Designing an antibody Fv against a Bacillota phage tail assembly protein

The starting design is an antibody Fv, modelled against loops and neighbouring strands of its target, a phage tail assembly protein from Bacillota. All structures and changes in binding here come from computation, not measurement. Residues are numbered sequentially along each chain, not by an antibody scheme.

Target: MPDADTTEVKHEVQIINPNNILHLSKPLRNGNEELIFDWDKITGYNLIACERAAKKKDPSIMVPSLSQSYQAMVAGLAANVRYDDICGMGARDFSAACLMAQNFLLGNAET

Starting design: VH: QVQLVQSGAEVKKPGASVKVSCKASGYTFTDLVIHWVRQAPGQGLEWIGKIVTENGFTHFNQKFEDRATLTVDRSTSTVYMELSSLRSEDTAVYYCAKSYKSGFDYWGQGTTVTVSS VL: DIQMTQSPSSLSASVGDRVTITCRTSGNTIGRIAWYQQKPGKAPKLLIYNANSLADAVPSRFSGSGSGTDYTLTISSLQPEDFATYYCQHKLNNGVTFGGGTKVEIK

Predicted structure:
Amino acid sequence: MPDADTTEVKHEVQIINPNNILHLSKPLRNGNEELIFDWDKITGYNLIACERAAKKKDPSIMVPSLSQSYQAMVAGLAANVRYDDICGMGARDFSAACLMAQNFLLGNAET
Amino acid sequence: QVQLVQSGAEVKKPGASVKVSCKASGYTFTDLVIHWVRQAPGQGLEWIGKIVTENGFTHFNQKFEDRATLTVDRSTSTVYMELSSLRSEDTAVYYCAKSYKSGFDYWGQGTTVTVSS
Amino acid sequence: DIQMTQSPSSLSASVGDRVTITCRTSGNTIGRIAWYQQKPGKAPKLLIYNANSLADAVPSRFSGSGSGTDYTLTISSLQPEDFATYYCQHKLNNGVTFGGGTKVEIK
């Protein structure tokens, strides 16, 4: 699960290209109406940890980058949103978030 | 379609509080994020804060955080904005507005709040 | 927070003129921009959302463009009912910012 540390103070947050934002059809519990993905902060350690967590929930996963559970974990880390909150989104929003994570994981530049 | 109907004009003295209502109709009330925006005479638009109608979660412009309160009554499909410790510079028209994409697609008619001694 | 600088603050124009209003932001808004028309005594009316999408029932003479930090609202052929004040706006999870407004007056 991502750790949202509110004591963090960084540069002014920049809103990057459309591949990094998903407008939600229904707000999250905290009123957020979009997910903002910071793909550049995702490390190999993050991916390995997500893979371990996803396989613990579903040992039959063969290709993590194509698993929605894994994709949702990566999306949650990138957006600083808990995995359970990603999974609790409406199906269209969930699928869109998973697809965006899949595109990041597979290096797809088309979007 | 969605309609947002606000309570009537208010005249208040400095130091008092005002509570403005915004009743929503024509949409599933639990799916809304309602924002409050004000406009002083001859001035531009200023964001106050937002409330999630499903669970009452709020977020405020830092300027108003210690004086503004947003609440929701789901049984009447109504949100409320209360502003305390009023000053003359709080004289404005107060709007509720429904979030939609990058903006607000439905606005209340506005509630004039006048703060004078 | 994103700061919004809208220009010009006012302009005079004739019916039929092309009008362009600009909104410059302090940071990349990734197209999370909306434009409003407001007439005296009335609530703002949404014209454009997501930088370039026309809101319902808005005439096609209104258009939005731009990216990053620079956005424009264009009225291709000004009509009598278009004399009003126009606002740009940015909205994301953590807040909402409005531009200072542009008053479009009849010449």
């Amino acid at each position: 699960m991502p750790d949202a540390d509110t004591t963090e103070v960084k540069h002014e947050v920049q809103i990057i290209n459309p591949n990094n934002i998903l407008h939600l059809s229904k707000p999250l519990r905290n009123g957020n109406e979009e997910l903002i993905f910071d793909w550049d902060k995702i490390t190999g350690y993050n991916l390995i940890a997500c893979e371990r967590a996803a396989k613990k929930k579903d040992p039959s996963i063969m290709v993590p980058s194509l698993s929605q559970s894994y994709q949702a974990m990566v999306a949650g880390l990138a957006a600083n949103v808990r995995y359970d909150d990603i999974c609790g989104m409406g199906a269209r929003d969930f699928s869109a978030a998973c697809l965006m994570a899949q595109n990041f994981l597979l290096g797809n530049a088309e979007t | 379609q969605v309609q947002l109907v606000q309570s009537g004009a208010e005249v208040k003295k400095p130091g008092a509080s005002v509570k403005v209502s915004c009743k929503a109709s024509g949409y599933t009330f639990t799916d809304l994020v309602i924002h409050w925006v004000r406009q002083a005479p001859g001035q531009g638009l200023e964001w106050i804060g937002k409330i999630v109608t499903e669970n009452g979660f709020t977020h405020f412009n830092q300027k108003f955080e210690d004086r503004a309160t947003l609440t929701v009554d789901r049984s009447t499909s109504t949100v409320y904005m209360e502003l305390s410790s009023l000053r003359s510079e709080d004289t404005a028209v107060y709007y509720c507005a429904k979030s939609y994409k990058s903006g607000f697609d439905y606005w209340g008619q506005g509630t004039t709040v006048t703060v004078s001694s | 927070d994103i700061q919004m600088t809208q220009s010009p603050s006012s302009l005079s124009a004739s019916v039929g003129d092309r009008v362009t209003i600009t909104c410059r932001t302090s940071g990349n808004t990734i197209g999370r921009i909306a434009w409003y028309q407001q007439k005296p005594g009335k609530a703002p009316k949404l014209l454009i959302y997501n930088a370039n999408s026309l809101a319902d029932a808005v005439p096609s003479r209104f258009s939005g463009s731009g990216s990053g930090t620079d956005y424009t609202l264009t009225i291709s052929s000004l009509q009598p009912e278009d004399f009003a004040t126009y606002y740009c706006q940015h909205k994301l999870n953590n807040g909402v910012t409005f531009g200072g407004g542009t008053k479009v007056e009849i010449k």

VH covers the target loop from Lys26 to Glu33. There, target Glu33 forms a hydrogen bond with VH Ser99 and a salt bridge with VL Lys91. VL also rests against the target's strand residues Ile21, His23, Glu34 and Ile36. Each trial mutates the working design, the best so far.

Trial 1. VH Val52 only grazes target Pro27 and Gly31, and VH Lys101 makes no lasting contact. How does VH V52L + K101F alter the interaction?

Result: The predicted interaction is enhanced, and both mutations enter the working design. Leu52 packs against target Pro27 and Gly31, Phe101 lies against target His23, and VH His35 gains a hydrogen bond to target Glu33. Better nonpolar packing probably helps, though neither mutation is tested alone.

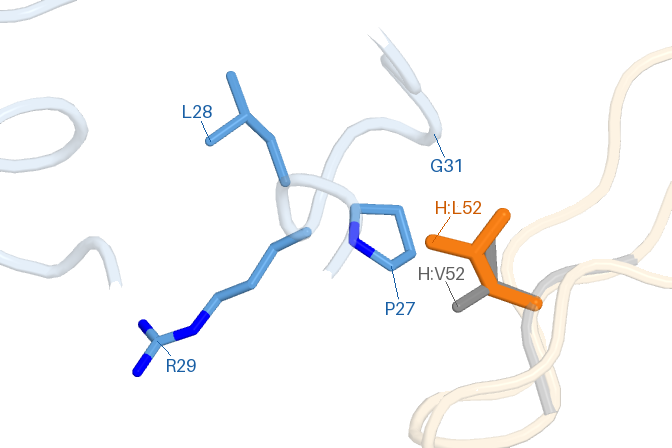
VH V52L near target Pro27 and Gly31, with the old side chain gray, the new one orange and target residues blue. Only one of the repeated predictions is pictured each time, with dashes for its possible hydrogen bonds; the text follows the consensus of the predictions, so the two can differ.

Trial 2. VH Lys50 hydrogen-bonds to the backbone of target Gly31 and pairs with Glu33, while VH Leu52 rests on target Pro27 and Gly31. Is VH K50N + L52Y an upgrade?

Result: No, a large predicted downgrade, and the pair is dropped. The variant cannot be placed reliably on the target. Asparagine lacks lysine's reach and charge, and tyrosine may crowd the loop, but both explanations are conjecture.

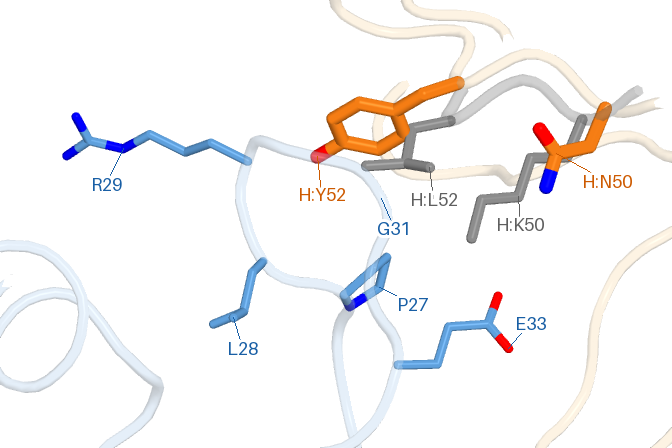
VH K50N + L52Y with target Pro27, Gly31 and Glu33.

Trial 3. VH Ser99 hydrogen-bonds to target Glu33, and VL Leu92 sits against target Glu34 and Ile36. Would VH S99H + VL L92Q leave binding unaffected?

Result: No, predicted binding drops sharply, so the working design stays. No dependable pose emerges. Histidine may be too bulky for serine's place, and polar glutamine may be a poor partner for target Ile36.

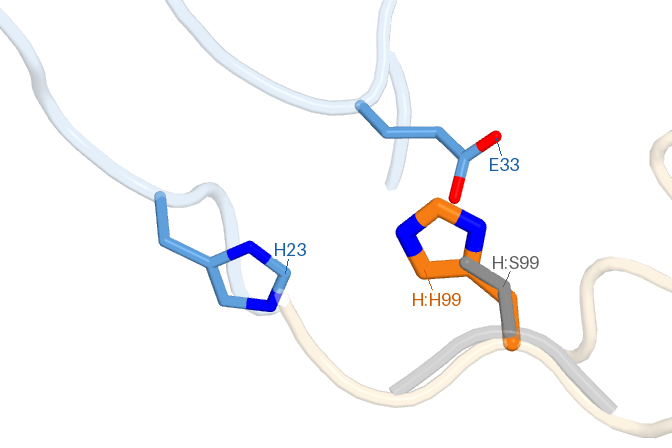
VH S99H overlaid on the working design's pose, with target His23 and Glu33.

Trial 4. VH Ser99 bonds to target Glu33, and VH Phe101 leans on target His23. How does VH S99A + F101H stack up against the working design?

Result: Behind it in predicted binding, and neither mutation is kept. His101 still packs against target His23, but Ala99 only brushes target Glu33. The missing hydroxyl is a likely cost, and the more polar ring may be another.

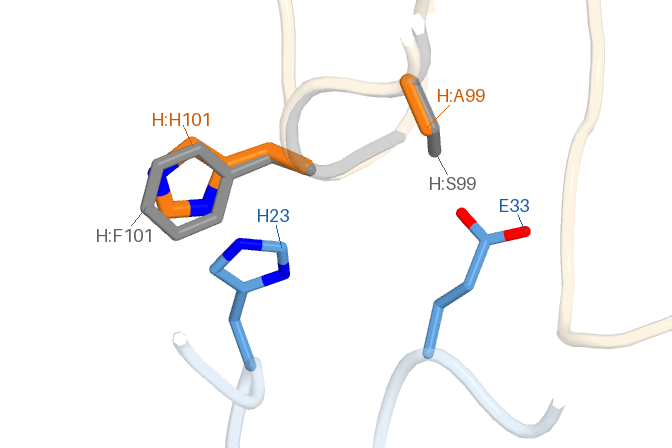
VH S99A + F101H with target His23 and Glu33.

Trial 5. VH Glu54 forms a salt bridge with target Lys26, and VH Ser99 offers its hydroxyl to target Glu33. Does VH E54W + S99Y weaken or strengthen the association?

Result: It greatly weakens the predicted association and is set aside. The model finds no trustworthy arrangement. Tryptophan cannot replace the charge pairing, and tyrosine, like histidine earlier, may overfill VH position 99.

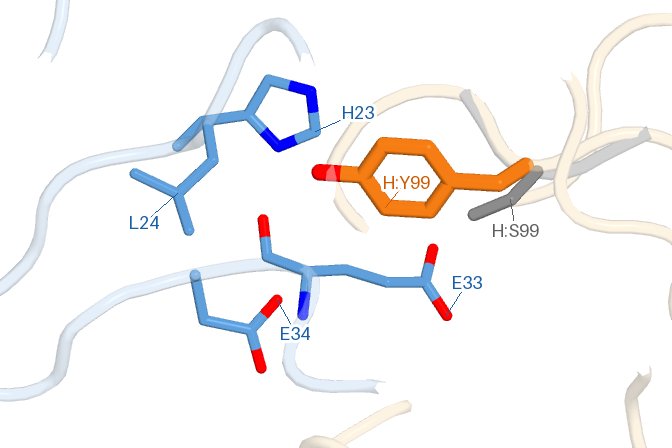
VH S99Y overlaid on the working design's pose, with target His23, Leu24, Glu33 and Glu34.

Trial 6. VH Lys50 engages target Gly31 and Glu33, while VL Arg32 lies on target Ile21 and pairs with Glu34. How does VH K50E + VL R32E alter the interaction?

Result: The computed interaction is greatly diminished, and the working design stands. The Fv adopts a different pose, with salt bridges from VH Glu50 to target Lys56 and from VL Glu32 to target Arg52. Repulsion from target Glu33 and Glu34 plausibly disfavors the original pose.

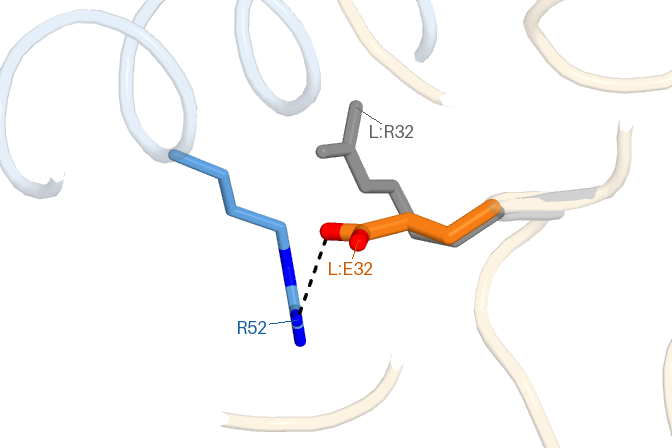
VL R32E with target Arg52.

Trial 7. VH Phe101 packs against target His23, whereas VL Leu54 has no regular partner on the target. Is VH F101A + VL L54W an upgrade?

Result: No, a predicted downgrade, so both are discarded. VH Ala101 hydrogen-bonds to target His23 through its own backbone, and VL Trp54 finds no stable contact. Losing the ring's packing seems the likelier cause.

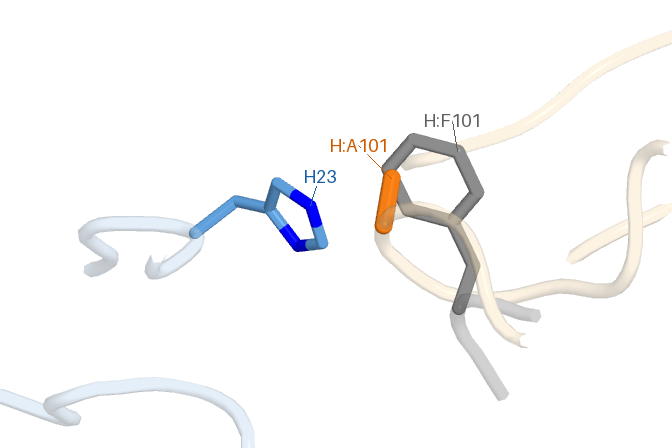
VH F101A with target His23.

Trial 8. Again VH Phe101 starts on target His23, with VL Leu54 unengaged. Is it true that VH F101L + VL L54E leaves binding unaffected?

Result: No, binding is predicted to drop, and the working design is unchanged. VH Leu101 still meets target His23, but the pose shifts, and VL Glu54 remains unengaged. A flat aromatic ring may suit that histidine better than a branched side chain, although the added charge could also matter.

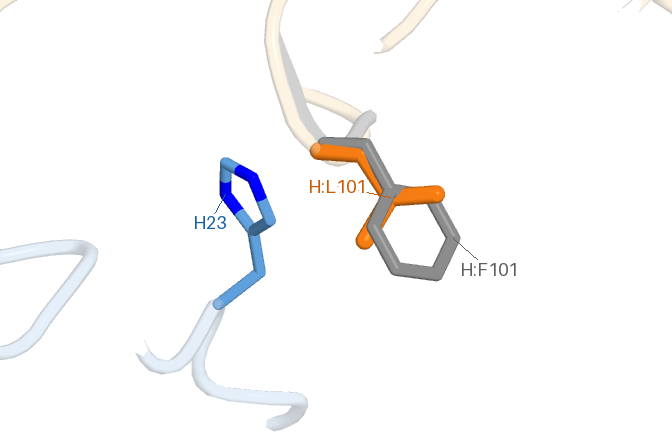
VH F101L with target His23.

Trial 9. VH His35 hydrogen-bonds to target Glu33, and VH Asn55 to the backbone of target Arg29. How does VH H35K + N55Q compare with the working design?

Result: Roughly level in predicted binding, and it is not adopted. Lys35 forms a salt bridge with target Glu33, while Gln55 merely skims target Pro27 and Arg29. VL Ile30 gains packing on target Ile36, and VL Lys91 a salt bridge with target Glu34. These gains may offset the lost backbone bond.

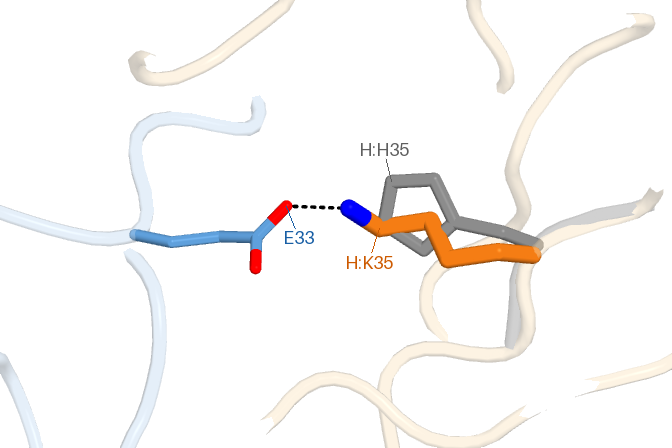
VH H35K with target Glu33.

Trial 10. VH Asn55 bonds to the backbone of target Arg29. VL Asn93 packs against target Asn32 and Glu34 and bonds to the backbone of Glu33 and Glu34. Does VH N55L + VL N93G weaken or strengthen the association?

Result: It weakens the modelled association and is left behind. VH Leu55 hardly reaches target Arg29, and VL Gly93 keeps only its own backbone's bond to target Glu34. In the shifted pose, VL Ile30 meets target Ile36 and VL Asn94 bonds to the backbone of target Asn30. These additions apparently cannot replace the amide side chains' hold on the target backbone.

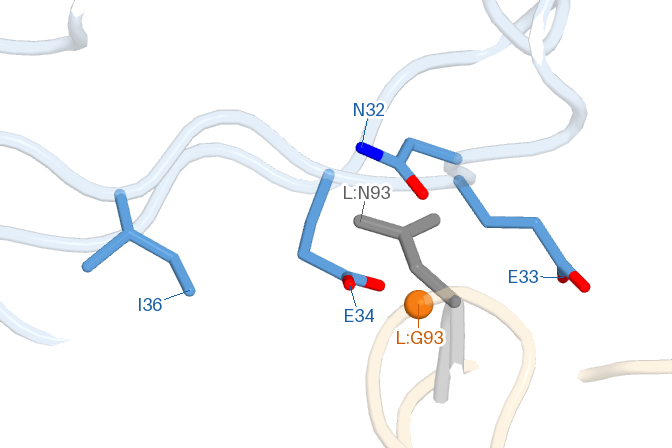
VL N93G with target Asn32, Glu33 and Glu34.

Trial 11. VH Asp31 lightly brushes target Lys26 and Pro27, and VH Leu32 has no consistent contact. How does VH D31G + L32Y alter the interaction?

Result: The predicted interaction is enhanced, and both mutations are carried forward. Gly31 only grazes target Pro27, and Tyr32 makes no lasting contact. The pose shifts, bringing VH Leu52 against target Arg29. Meanwhile, VH His35 and Lys50 lose their bonds to target Glu33, and VH Phe57 leaves target Gly31. The contacts do not explain the gain.

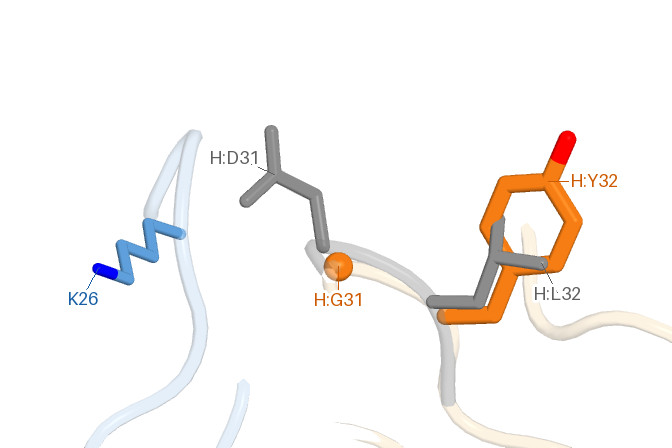
VH D31G + L32Y with target Lys26.

Trial 12. VL Leu92 rests on target Glu34 and Ile36, while VL Asn93 touches target Asn32 and holds the backbone of Glu33 and Glu34. Is VL L92N + N93Y an upgrade?

Result: No, a steep predicted downgrade, and neither is retained. The pose moves, leaving Asn92 in faint contact with target Asp3. Tyr93 packs against target Asn30 and Asn32 and bonds to the Asn30 backbone. VL Arg32 trades packing on target Ile21 for a salt bridge with Glu34. Losing the original packing and backbone bonds along the strand probably outweighs these new contacts.

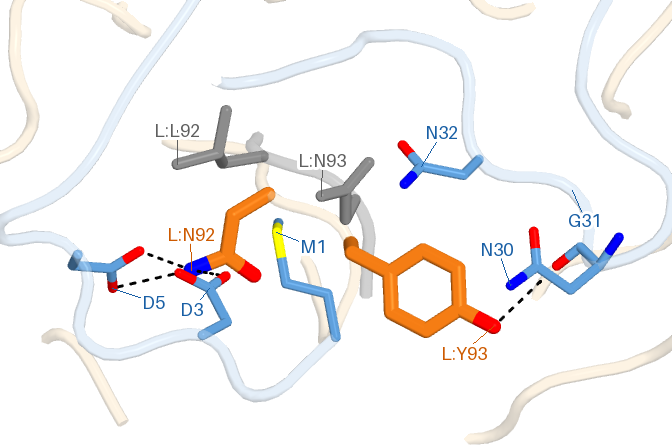
VL L92N + N93Y with target Asp3, Asn30 and Asn32.

Trial 13. VH Phe101 now packs against target Ile15 and His23, while VL Arg32 hydrogen-bonds to target Asn17 and lies on Ile21. Would VH F101Q + VL R32F leave binding unaffected?

Result: No, computed binding falls sharply, and the working design stays. In a shifted pose, VH Gln101 touches and hydrogen-bonds to target His23, and VL Phe32 covers target Ile21, His23 and Glu34. VH Lys50 regains its salt bridge to target Glu33 and, with VH Phe57, packs against target Gly31. Added contacts can mislead: losing the VH ring, or the VL charge near an acidic patch, may cost more.

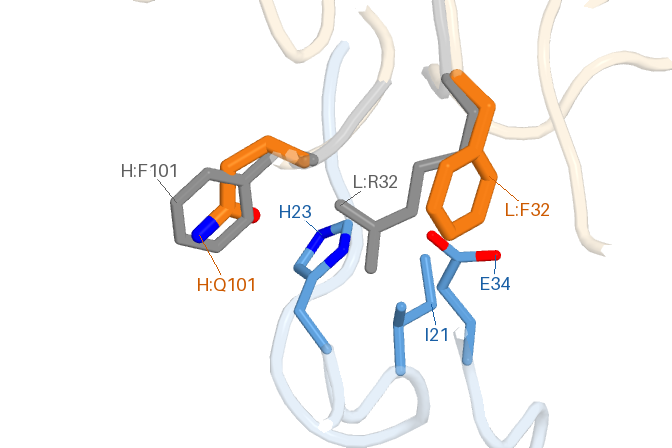
VH F101Q + VL R32F with target Ile21, His23 and Glu34.

Trial 14. VL Ile30 only skims target Pro18, Asn20, Ile21 and Ile36, and VL Gly95 has no settled contact. How does VL I30Y + G95L stack up against the working design?

Result: Ahead of it in predicted binding, and both mutations are kept. Tyr30 packs against target Asn20 and Ile21, while Leu95 finds no steady partner. VH Lys50 gains a hydrogen bond to target Asn32, VL Asn93 packs against target Glu34, and VL Leu92 takes over from VL Arg32 on target Ile21. The ring plausibly fills space that isoleucine leaves open, though Leu95 may help indirectly.

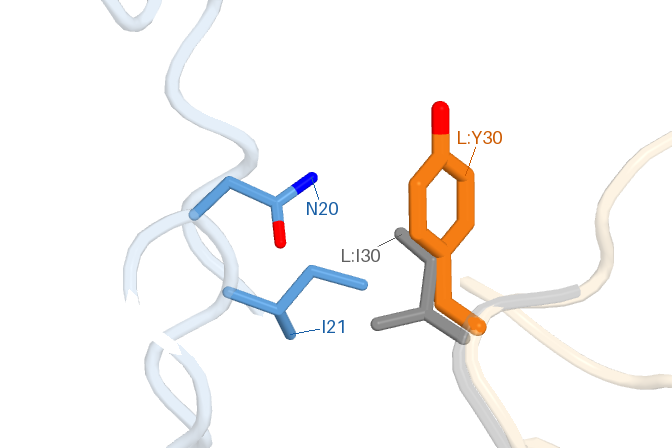
VL I30Y with target Asn20 and Ile21.

Trial 15. VL Arg32 now just brushes target His23 and Glu34, while VL Leu92 nestles against target Ile21, Glu34 and Ile36. Does VL R32K + L92Y weaken or strengthen the association?

Result: It severely weakens the predicted association and is dropped. The pose is too uncertain to read. Since lysine preserves the charge, a poor fit of tyrosine in leucine's place is the likelier cause, though arginine's shape may matter too.

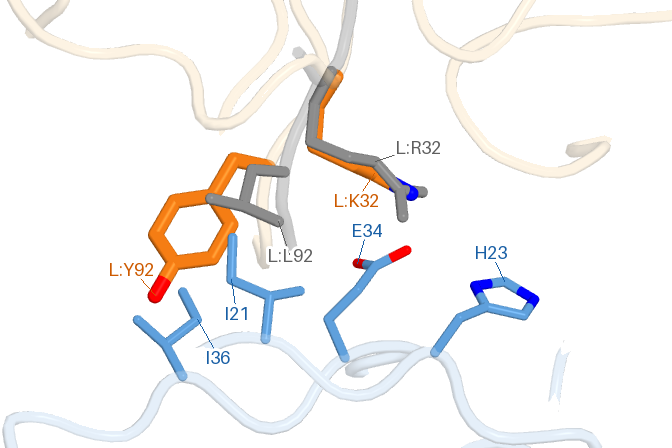
VL R32K + L92Y overlaid on the working design's pose, with target Ile21, His23, Glu34 and Ile36.

Trial 16. VH Val33 sits against target Pro27 and Glu33, and VH Phe57 against target Asn30. How does VH V33S + F57Y alter the interaction?

Result: The predicted interaction is greatly diminished, and neither mutation is kept. Ser33 hydrogen-bonds to target Glu33, and Tyr57 bonds to the backbone of target Asn30 while covering Asn30 and Gly31. As the pose shifts, VH Lys50 swaps target Asn32 for Glu33, and VH Leu52 and Asn55 lose their hold on target Arg29. The new polar contacts may not repay the lost packing and the cost of shedding water.

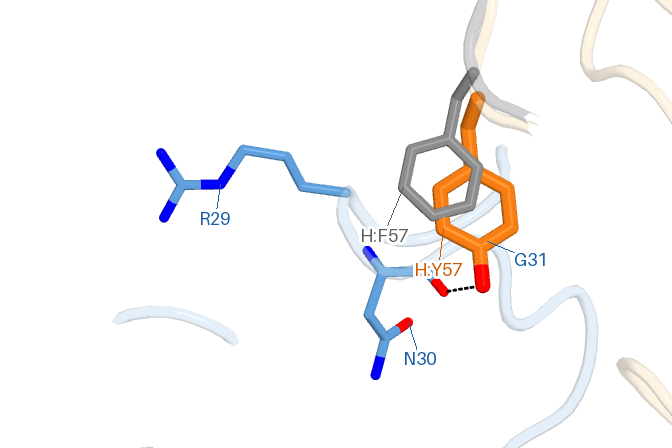
VH F57Y with target Arg29, Asn30 and Gly31.

The best design overall comes from trial 14 and carries VH D31G + L32Y + V52L + K101F and VL I30Y + G95L. Its interface is modelled with confidence, and its predicted binding is far better than the starting design's.

Final design: VH: QVQLVQSGAEVKKPGASVKVSCKASGYTFTGYVIHWVRQAPGQGLEWIGKILTENGFTHFNQKFEDRATLTVDRSTSTVYMELSSLRSEDTAVYYCAKSYFSGFDYWGQGTTVTVSS VL: DIQMTQSPSSLSASVGDRVTITCRTSGNTYGRIAWYQQKPGKAPKLLIYNANSLADAVPSRFSGSGSGTDYTLTISSLQPEDFATYYCQHKLNNLVTFGGGTKVEIK

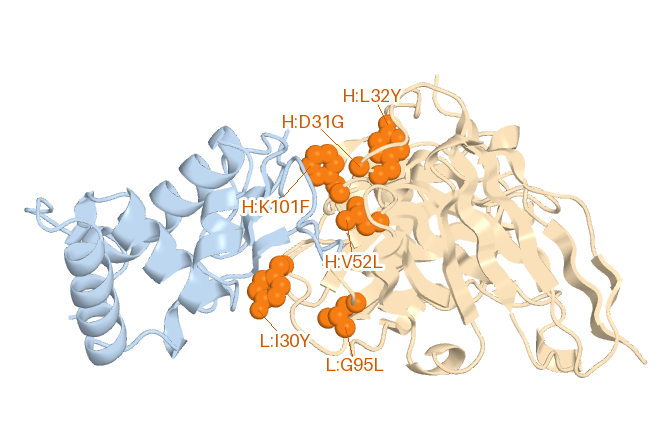
The whole final complex, with the target pale blue, the binder pale orange and side chains that differ from the start as orange spheres.

The predictions favor nonpolar and aromatic packing: VH Val33 and Leu52 around target Pro27, VH Phe57 on target Asn30, VH Phe101 on target His23, VL Tyr30 on target Asn20 and Ile21, and VL Leu92 against target Ile21 and Ile36. They also favor a small hydrogen-bond donor, VH Ser99, at target Glu33, and an amide, VL Asn93, along the target backbone. The favored design keeps VH Lys50, VL Arg32 and VL Lys91 near the target's acidic Glu33 and Glu34, VH Glu54 opposite target Lys26, and VH Asn55 at the backbone of target Arg29.

Because mutations come in pairs, each preference is an inference. With that caution, the predictions argue against bulk at VH 99, acidic residues at VH 50 and VL 32, polar or larger residues at VL 92, replacing VH Phe101 or VL Asn93, and trading snug packing for extra hydrogen bonds.